# Tuning a minibinder against a Pseudomonas deaminase

The target is a reactive intermediate/imine deaminase from Pseudomonas.

Target sequence: MAGNQTGAIQLISTANAAAPGGHYAQAVVHQGVLYVSGQLPIRADGVHSADQSFEVQAAIALDNLVAILGAAGRSTRDLLKVTVYVAGIEHWPAFDQIYARYLGEHRPARAVVPVPALHHGYLIEIEAMALATG

Starting binder: SKKEELEELLKKIKEAKDAFFDIALDIFYKIDDIRSKMLKKVKSGEDKAEVRKAKKKLSKSVSEAAYVIFQGFDDMIDELKRKIEEQ

Modelled complex:
Amino acid sequence: MAGNQTGAIQLISTANAAAPGGHYAQAVVHQGVLYVSGQLPIRADGVHSADQSFEVQAAIALDNLVAILGAAGRSTRDLLKVTVYVAGIEHWPAFDQIYARYLGEHRPARAVVPVPALHHGYLIEIEAMALATG
Amino acid sequence: SKKEELEELLKKIKEAKDAFFDIALDIFYKIDDIRSKMLKKVKSGEDKAEVRKAKKKLSKSVSEAAYVIFQGFDDMIDELKRKIEEQ
Repeated sequence: MAGNQTGAIQLISTANAAAPGGHYAQAVVHQGVLYVSGQLPIRADGVHSADQSFEVQAAIALDNLVAILGAAGRSTRDLLKVTVYVAGIEHWPAFDQIYARYLGEHRPARAVVPVPALHHGYLIEIEAMALATG
Repeated sequence: SKKEELEELLKKIKEAKDAFFDIALDIFYKIDDIRSKMLKKVKSGEDKAEVRKAKKKLSKSVSEAAYVIFQGFDDMIDELKRKIEEQ
């Protein structure tokens, strides 16, 4: 009986991460998977950080991801896939160290994709998929 | 045992690496804050461009230095892991 009703898409929302800047949810859950929208380094209070160092931007984007996982009752240990967009391949070494600090021993599937530009001149955006209970 | 002693040393070097990470990140917050305060003090677009250029150069230097230090930690961690595997 619960399986028939779990076909609905559940929206995830938290004030502890940046509010959506457009027509999308912070994350959705369907059939045991949490899908997290691309996280820009916008602080939970709405303050933009595009003028900050890459390392600060990466930390803010990862903090947003962690907050959204937490709102779904999950943690970084539940991550399945992480896709990271970087504006400049030169940021890869700094990203690796910061990312490893957040993930600890957990090693989800990952892609790091250099892009020409990101919205508002940001240097990083992170989207992810994670386990969820449904 | 020798293995237990090596595992404790591995834990401590990882803790030291984490402490360095926290310091390095705080340095970037401070550099960004200094840049922001300087931009409020200078008036011309040319002066603002010089502040941004100076901050970018400093941030790059800190990033490069931090990278070398992280490699040093990772090398020692790898050596400890190898020694533990030999036990």

All structures and binding effects here are computed predictions, not measurements.

## Helix 1 and the target's charged residues

Problem: In binder helix 1, Arg35 packs against target loop residue Asp51, forms a salt bridge with it and hydrogen-bonds to its backbone. What is the expected effect of Arg35Lys?

Solution: Binding is expected to stay about the same, so the starting binder remains the parent sequence. Lysine loses the packing but keeps both polar interactions, which probably matter more.

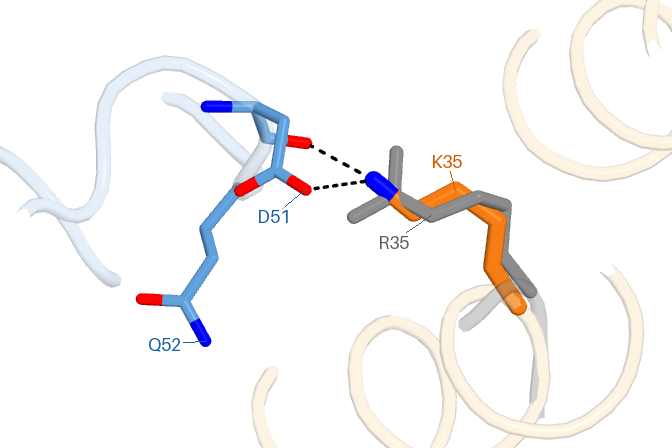
Arg35Lys near target Asp51 and Gln52, with the old side chain gray, the new one orange and target residues blue. Dashes in these pictures mark polar contacts in a single prediction; a bond that most other predictions lack is treated as absent in the text.

Problem: Asp18, also in helix 1, packs against target Arg101 and pairs with its charge. In what direction, if any, would Asp18Asn move binding?

Solution: Predicted binding stays put, as does the parent sequence. Neutral asparagine keeps the packing without the salt bridge, perhaps tolerated because binder Asp22 also pairs with Arg101.

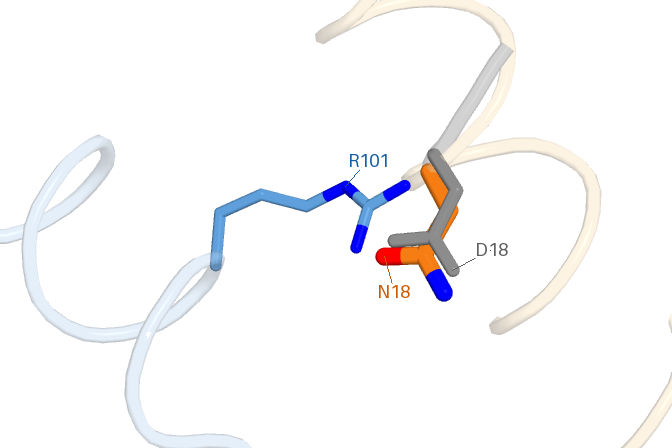
Asp18Asn beside target Arg101.

Problem: Along helix 1, Phe21 rests on target Ile98 and Arg101, and Leu25 on target Glu55, Val56 and Ala59. Asp32 packs against target Gln52 and Ser53, hydrogen-bonding to the serine's side chain and backbone. How does Phe21Gly+Leu25Gln+Asp32Thr change binding?

Solution: It sharply erodes predicted binding and is dropped. No reliable bound arrangement emerges. Losing hydrophobic bulk and an anchoring carboxylate could both hurt, but this round cannot separate them.

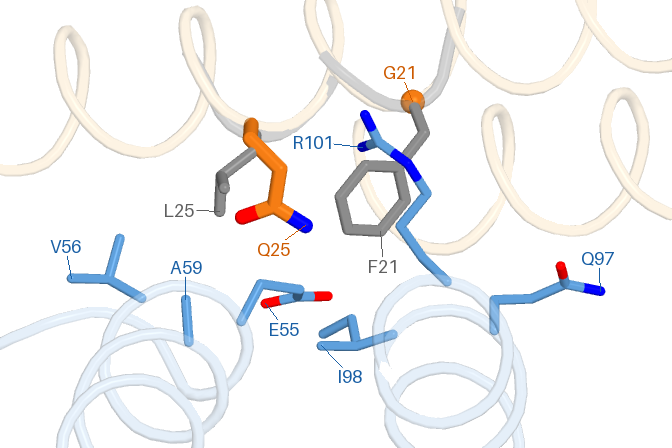
Leu25Gln and Phe21Gly, overlaid on the parent's pose, near target Glu55, Val56, Ala59, Gln97, Ile98 and Arg101.

## Both helices, the target's Asp51 loop and Gln97

Problem: Ser36 in helix 1 has no lasting target contact. In helix 2, Lys55 hydrogen-bonds to target Ser53 and Phe70 packs on target Gln97. What would you expect from Ser36Asp+Lys55Arg+Phe70Leu?

Solution: Expect roughly unchanged binding; the parent sequence stays. Asp36 hydrogen-bonds to target Gln52 but lies near the like charge of target Asp51, whose backbone Arg55 now binds. Leu70 still meets Gln97. Binder Arg35 also reaches Gln52, while some helix 1 packing on target Ser53 and Val56 disappears. Gains and losses may cancel.

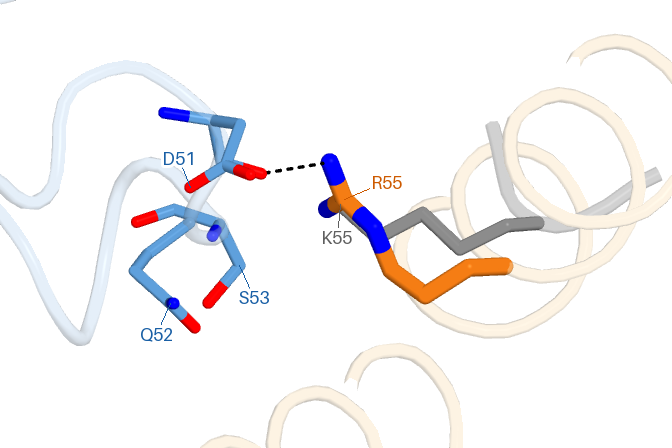
Lys55Arg near target Asp51, Gln52 and Ser53.

Problem: Lys14 in helix 1 forms a salt bridge with target Glu105, Arg35 holds target Asp51, and Phe70 meets target Gln97. Briefly: Lys14Pro+Arg35Ala+Phe70Met and binding?

Solution: The set impairs predicted binding and is discarded. Met70 keeps its packing, but Pro14 and Ala35 make no stable contacts, and binder Asp74 loses its hydrogen bond to Gln97. The missing salt bridges, or proline disturbing the helix, could be responsible.

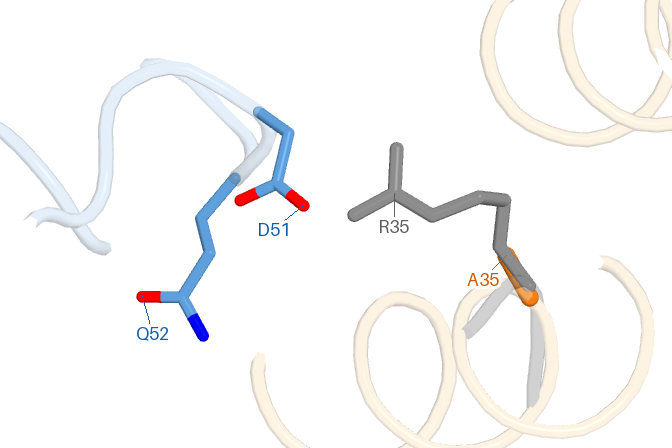
Arg35Ala near target Asp51 and Gln52.

Problem: Asp32 hydrogen-bonds to target Ser53. What is the expected effect of Asp32Ser alone?

Solution: It is expected to diminish binding greatly and is not kept. The model cannot place the binder with confidence. Serine is polar, but probably too short to reproduce the carboxylate's hydrogen bonds.

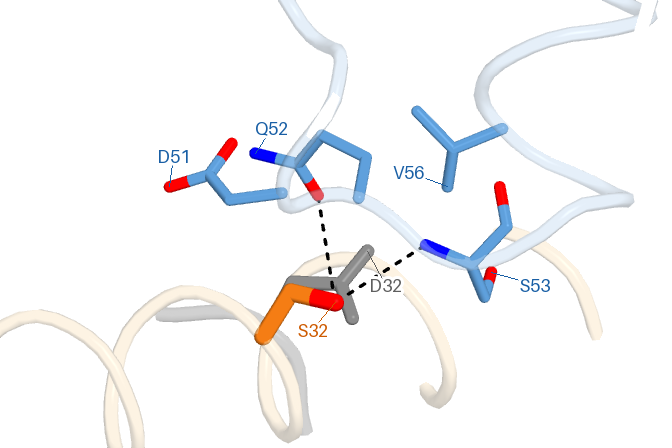
Asp32Ser near target Asp51, Gln52, Ser53 and Val56.

Problem: Ser36 makes no regular contact, and Phe70 lies against target Gln97. Which way, if any, would Ser36Asp+Phe70Leu move binding?

Solution: Downward, in the prediction, so the parent sequence holds. Leu70 retains its contact, while Asp36 approaches target Asp51 without the hydrogen bond to target Gln52, possibly leaving repulsion uncompensated. This variant differs from round 4 only in lacking Arg55, suggesting that arginine helps there.

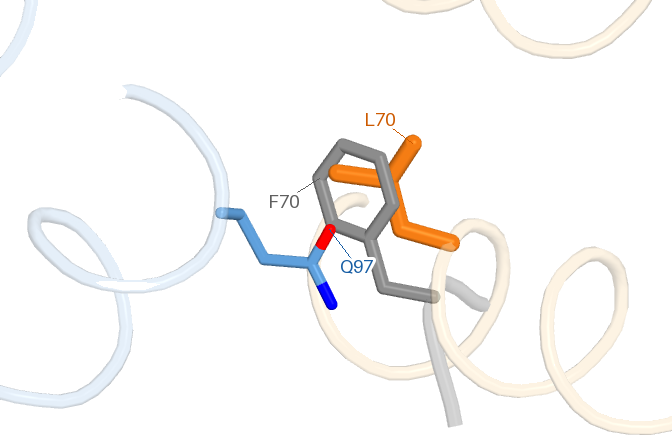
Phe70Leu beside target Gln97.

Problem: Arg35 engages target Asp51, and Lys55 hydrogen-bonds to target Ser53. How does Arg35Lys+Lys55Arg change binding?

Solution: It boosts predicted binding, and this variant becomes the parent sequence. Lys35 keeps the salt bridge and backbone hydrogen bond, and Arg55 switches to the Asp51 backbone, although some packing on target Ser53 and Val56 is lost. Arg35Lys alone changed little, which points to arginine's longer reach at 55 or to the pairing.

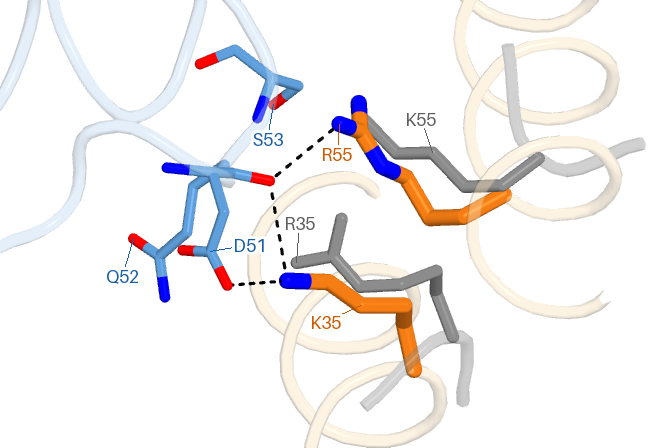
Arg35Lys and Lys55Arg near target Asp51, Gln52 and Ser53.

Problem: In helix 1, Lys17 hydrogen-bonds to target Gln97, Asp32 to target Ser53, and Lys35 holds target Asp51. What would you expect from Lys17Leu+Asp32Ala+Lys35Arg?

Solution: Expect much weaker binding; the set is rejected. No dependable complex is predicted. Arginine was tolerated at 35 earlier, so the nonpolar replacements, whose side chains cannot hydrogen-bond, are likelier causes.

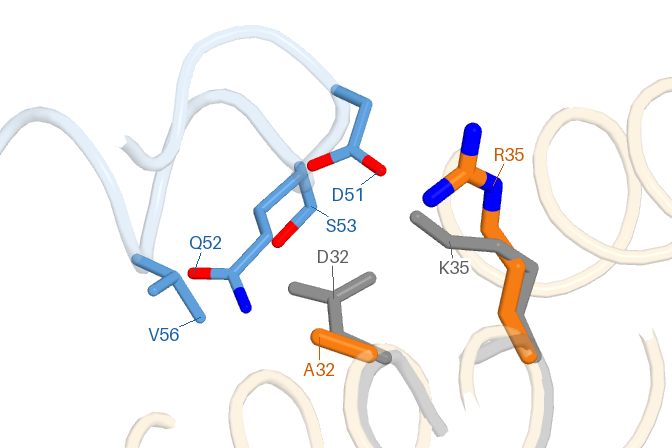
Asp32Ala and Lys35Arg, overlaid on the parent's pose, near target Asp51, Gln52, Ser53 and Val56.

## Helix 1 against the target's helices

Problem: Lys17 donates a hydrogen bond to target Gln97. Briefly: Lys17Phe and binding?

Solution: It severely impairs predicted binding and is dropped. The ring packs on target Arg101 instead, and binder Asp32 regains packing on target Ser53. Apparently neither makes up for losing a polar partner for Gln97.

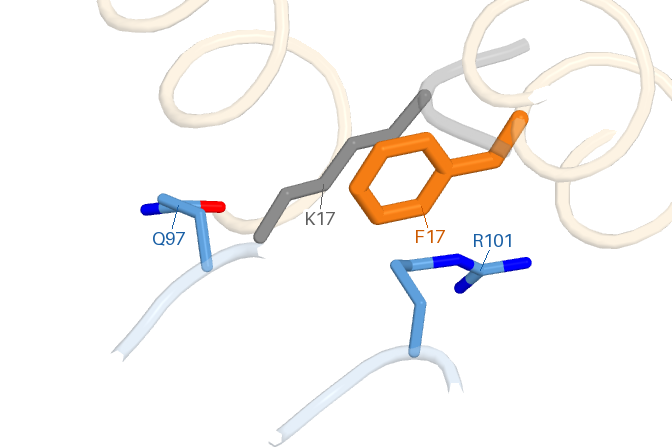
Lys17Phe near target Gln97 and Arg101.

Problem: Tyr29 in helix 1 packs on target Val56. What is the expected effect of Tyr29Trp?

Solution: Little effect is expected, and the parent sequence stays. The larger ring reaches target Ile60 as well as Val56, but the extra contact seems to add little.

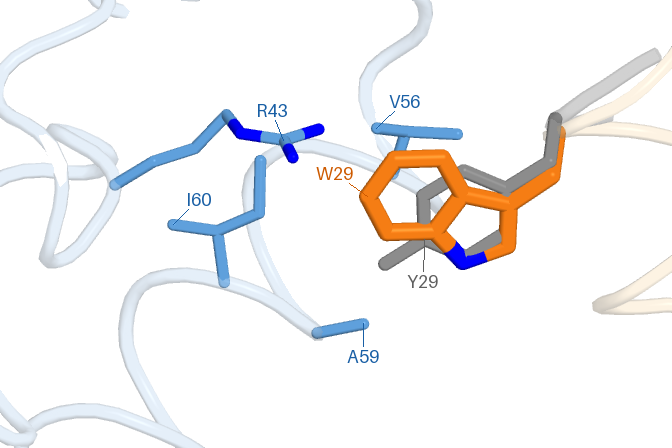
Tyr29Trp near target Arg43, Val56, Ala59 and Ile60.

Problem: In what direction, if any, would Tyr29Arg move binding, given the tyrosine's contact with target Val56?

Solution: In neither direction, by prediction, so tyrosine stays. Arginine only grazes Val56, while binder Leu25 regains packing there and Asp32 on target Ser53. Position 29 appears permissive, perhaps because its neighbors compensate.

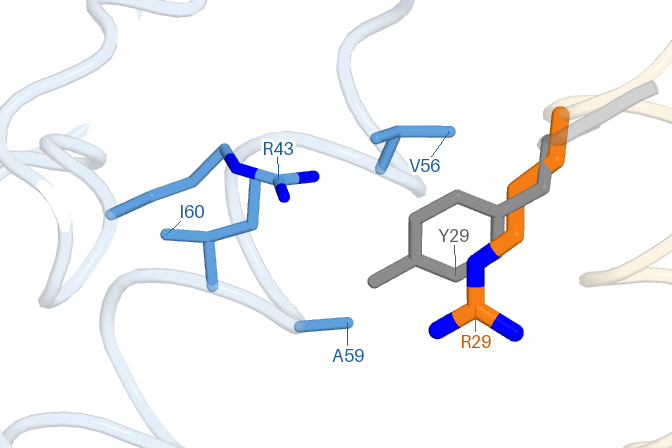
Tyr29Arg near target Arg43, Val56, Ala59 and Ile60.

## Helix 2 and its neighbors

Problem: Asp32 hydrogen-bonds to target Ser53, which Ser59 in helix 2 just brushes. How does Asp32Ile+Ser59Leu change binding?

Solution: It heavily erodes predicted binding and is discarded. The binder's placement becomes uncertain. Losing the carboxylate could explain this, as with Asp32Ser, so Leu59 cannot be judged separately.

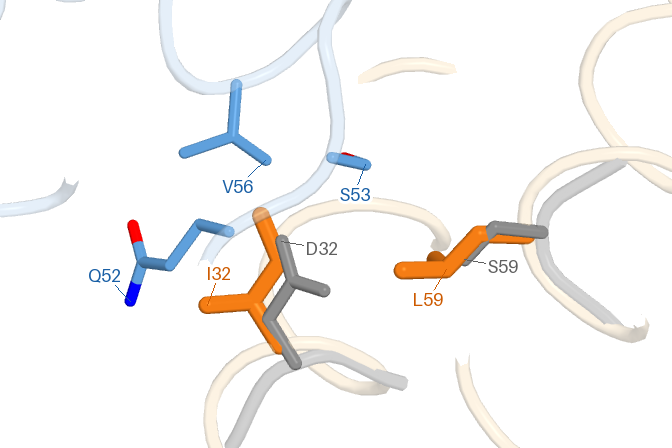
Asp32Ile and Ser59Leu, overlaid on the parent's pose, near target Gln52, Ser53 and Val56.

Problem: Asp18 pairs with target Arg101, Ser36 lacks a lasting contact, and Ser59 skims target Ser53. What would you expect from Asp18Asn+Ser36Asp+Ser59Thr?

Solution: Expect stronger binding, probably; this becomes the parent sequence. Asn18 keeps its packing but not the salt bridge, and Thr59 lightly touches target Ser53 and Glu55. Asp36 and Lys35 hydrogen-bond to target Gln52, and binder Arg52 gains a salt bridge with target Asp51. This richer network may outweigh the repulsion between Asp36 and Asp51, though no single replacement can be credited.

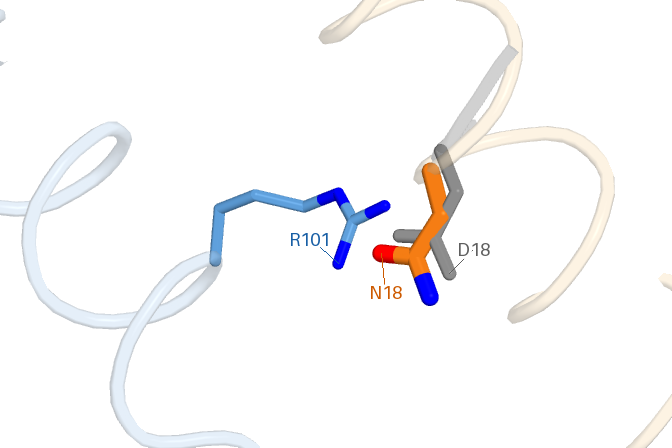
Asp18Asn beside target Arg101.

Problem: Phe70 packs on target Gln97. Briefly: Phe70Leu alone and binding?

Solution: No appreciable effect is predicted, so phenylalanine stays. Leucine keeps the contact and binder Phe21 also reaches Gln97, suggesting that a ring is optional at 70.

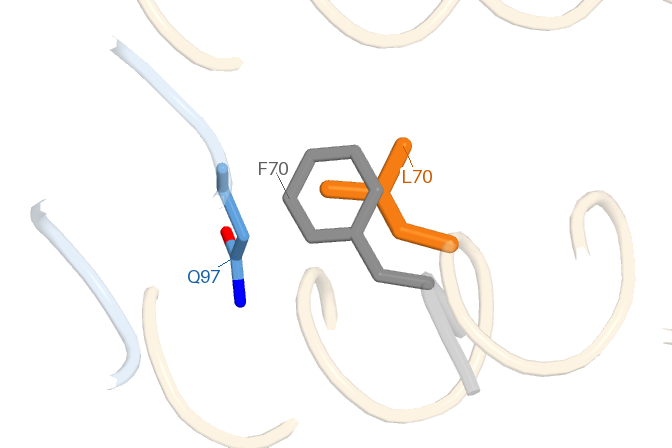
Phe70Leu beside target Gln97.

Problem: Val62 in helix 2 has no consistent target contact. What is the expected effect of Val62Leu?

Solution: It is expected to enhance binding and is kept. Leu62 also makes no consistent contact, but binder Leu25 gains packing on target Glu55, and Arg55 and Thr59 on target Ser53. The effect is presumably indirect: leucine favors helices more than valine and may adjust how the binder's helices sit.

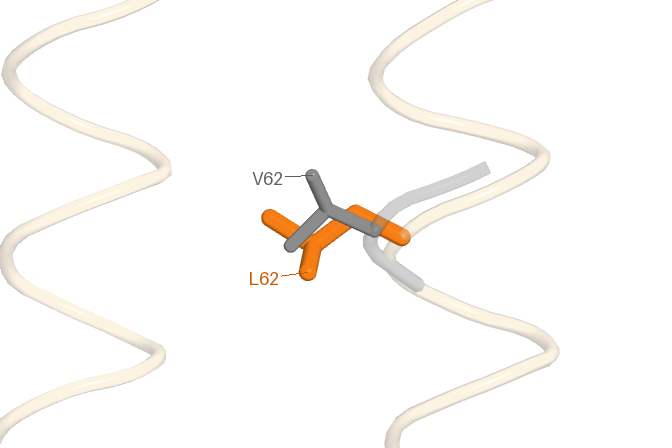
Val62Leu, with no target residue close enough to draw.

## The whole interface

The best design carries Asp18Asn+Arg35Lys+Ser36Asp+Lys55Arg+Ser59Thr+Val62Leu. It has a confidently modelled interface and far better predicted binding than the start.

Final binder: SKKEELEELLKKIKEAKNAFFDIALDIFYKIDDIKDKMLKKVKSGEDKAEVRKARKKLTKSLSEAAYVIFQGFDDMIDELKRKIEEQ

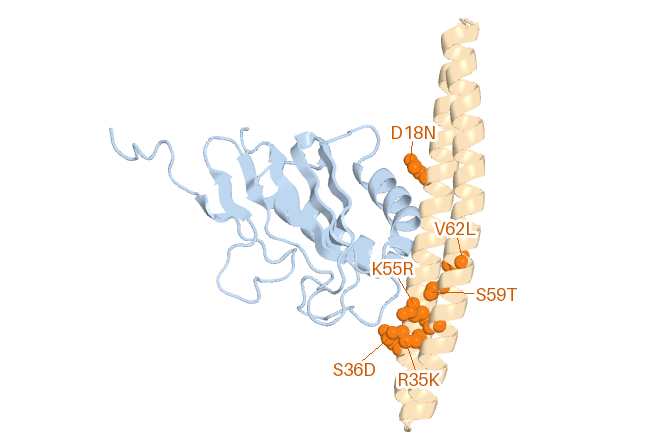
The final complex, with the target pale blue, the binder pale orange and changed side chains as orange spheres.

The predictions favor two polar anchors on binder helix 1: Asp32 for target Ser53, and Lys17 for target Gln97. Around target Asp51 they favor positive side chains at binder positions 35, 52 and 55, particularly Lys35 together with Arg55. Asp36 seems acceptable when it can hydrogen-bond to target Gln52.

Between the anchors, the favored designs retain hydrophobic Phe21 against target Ile98 and Arg101, and Leu25 and Phe28 against target Glu55. They also keep salt bridges from Lys14 to target Glu105 and from Asp22 to target Arg101, though none of these binder positions is tested alone. Leucine is favored at 62, behind the interface, while positions 18, 29 and 70 tolerate the alternatives tried singly.

The predictions argue against shortening Asp32, putting nonpolar side chains at either anchor, or placing an uncompensated negative charge beside target Asp51.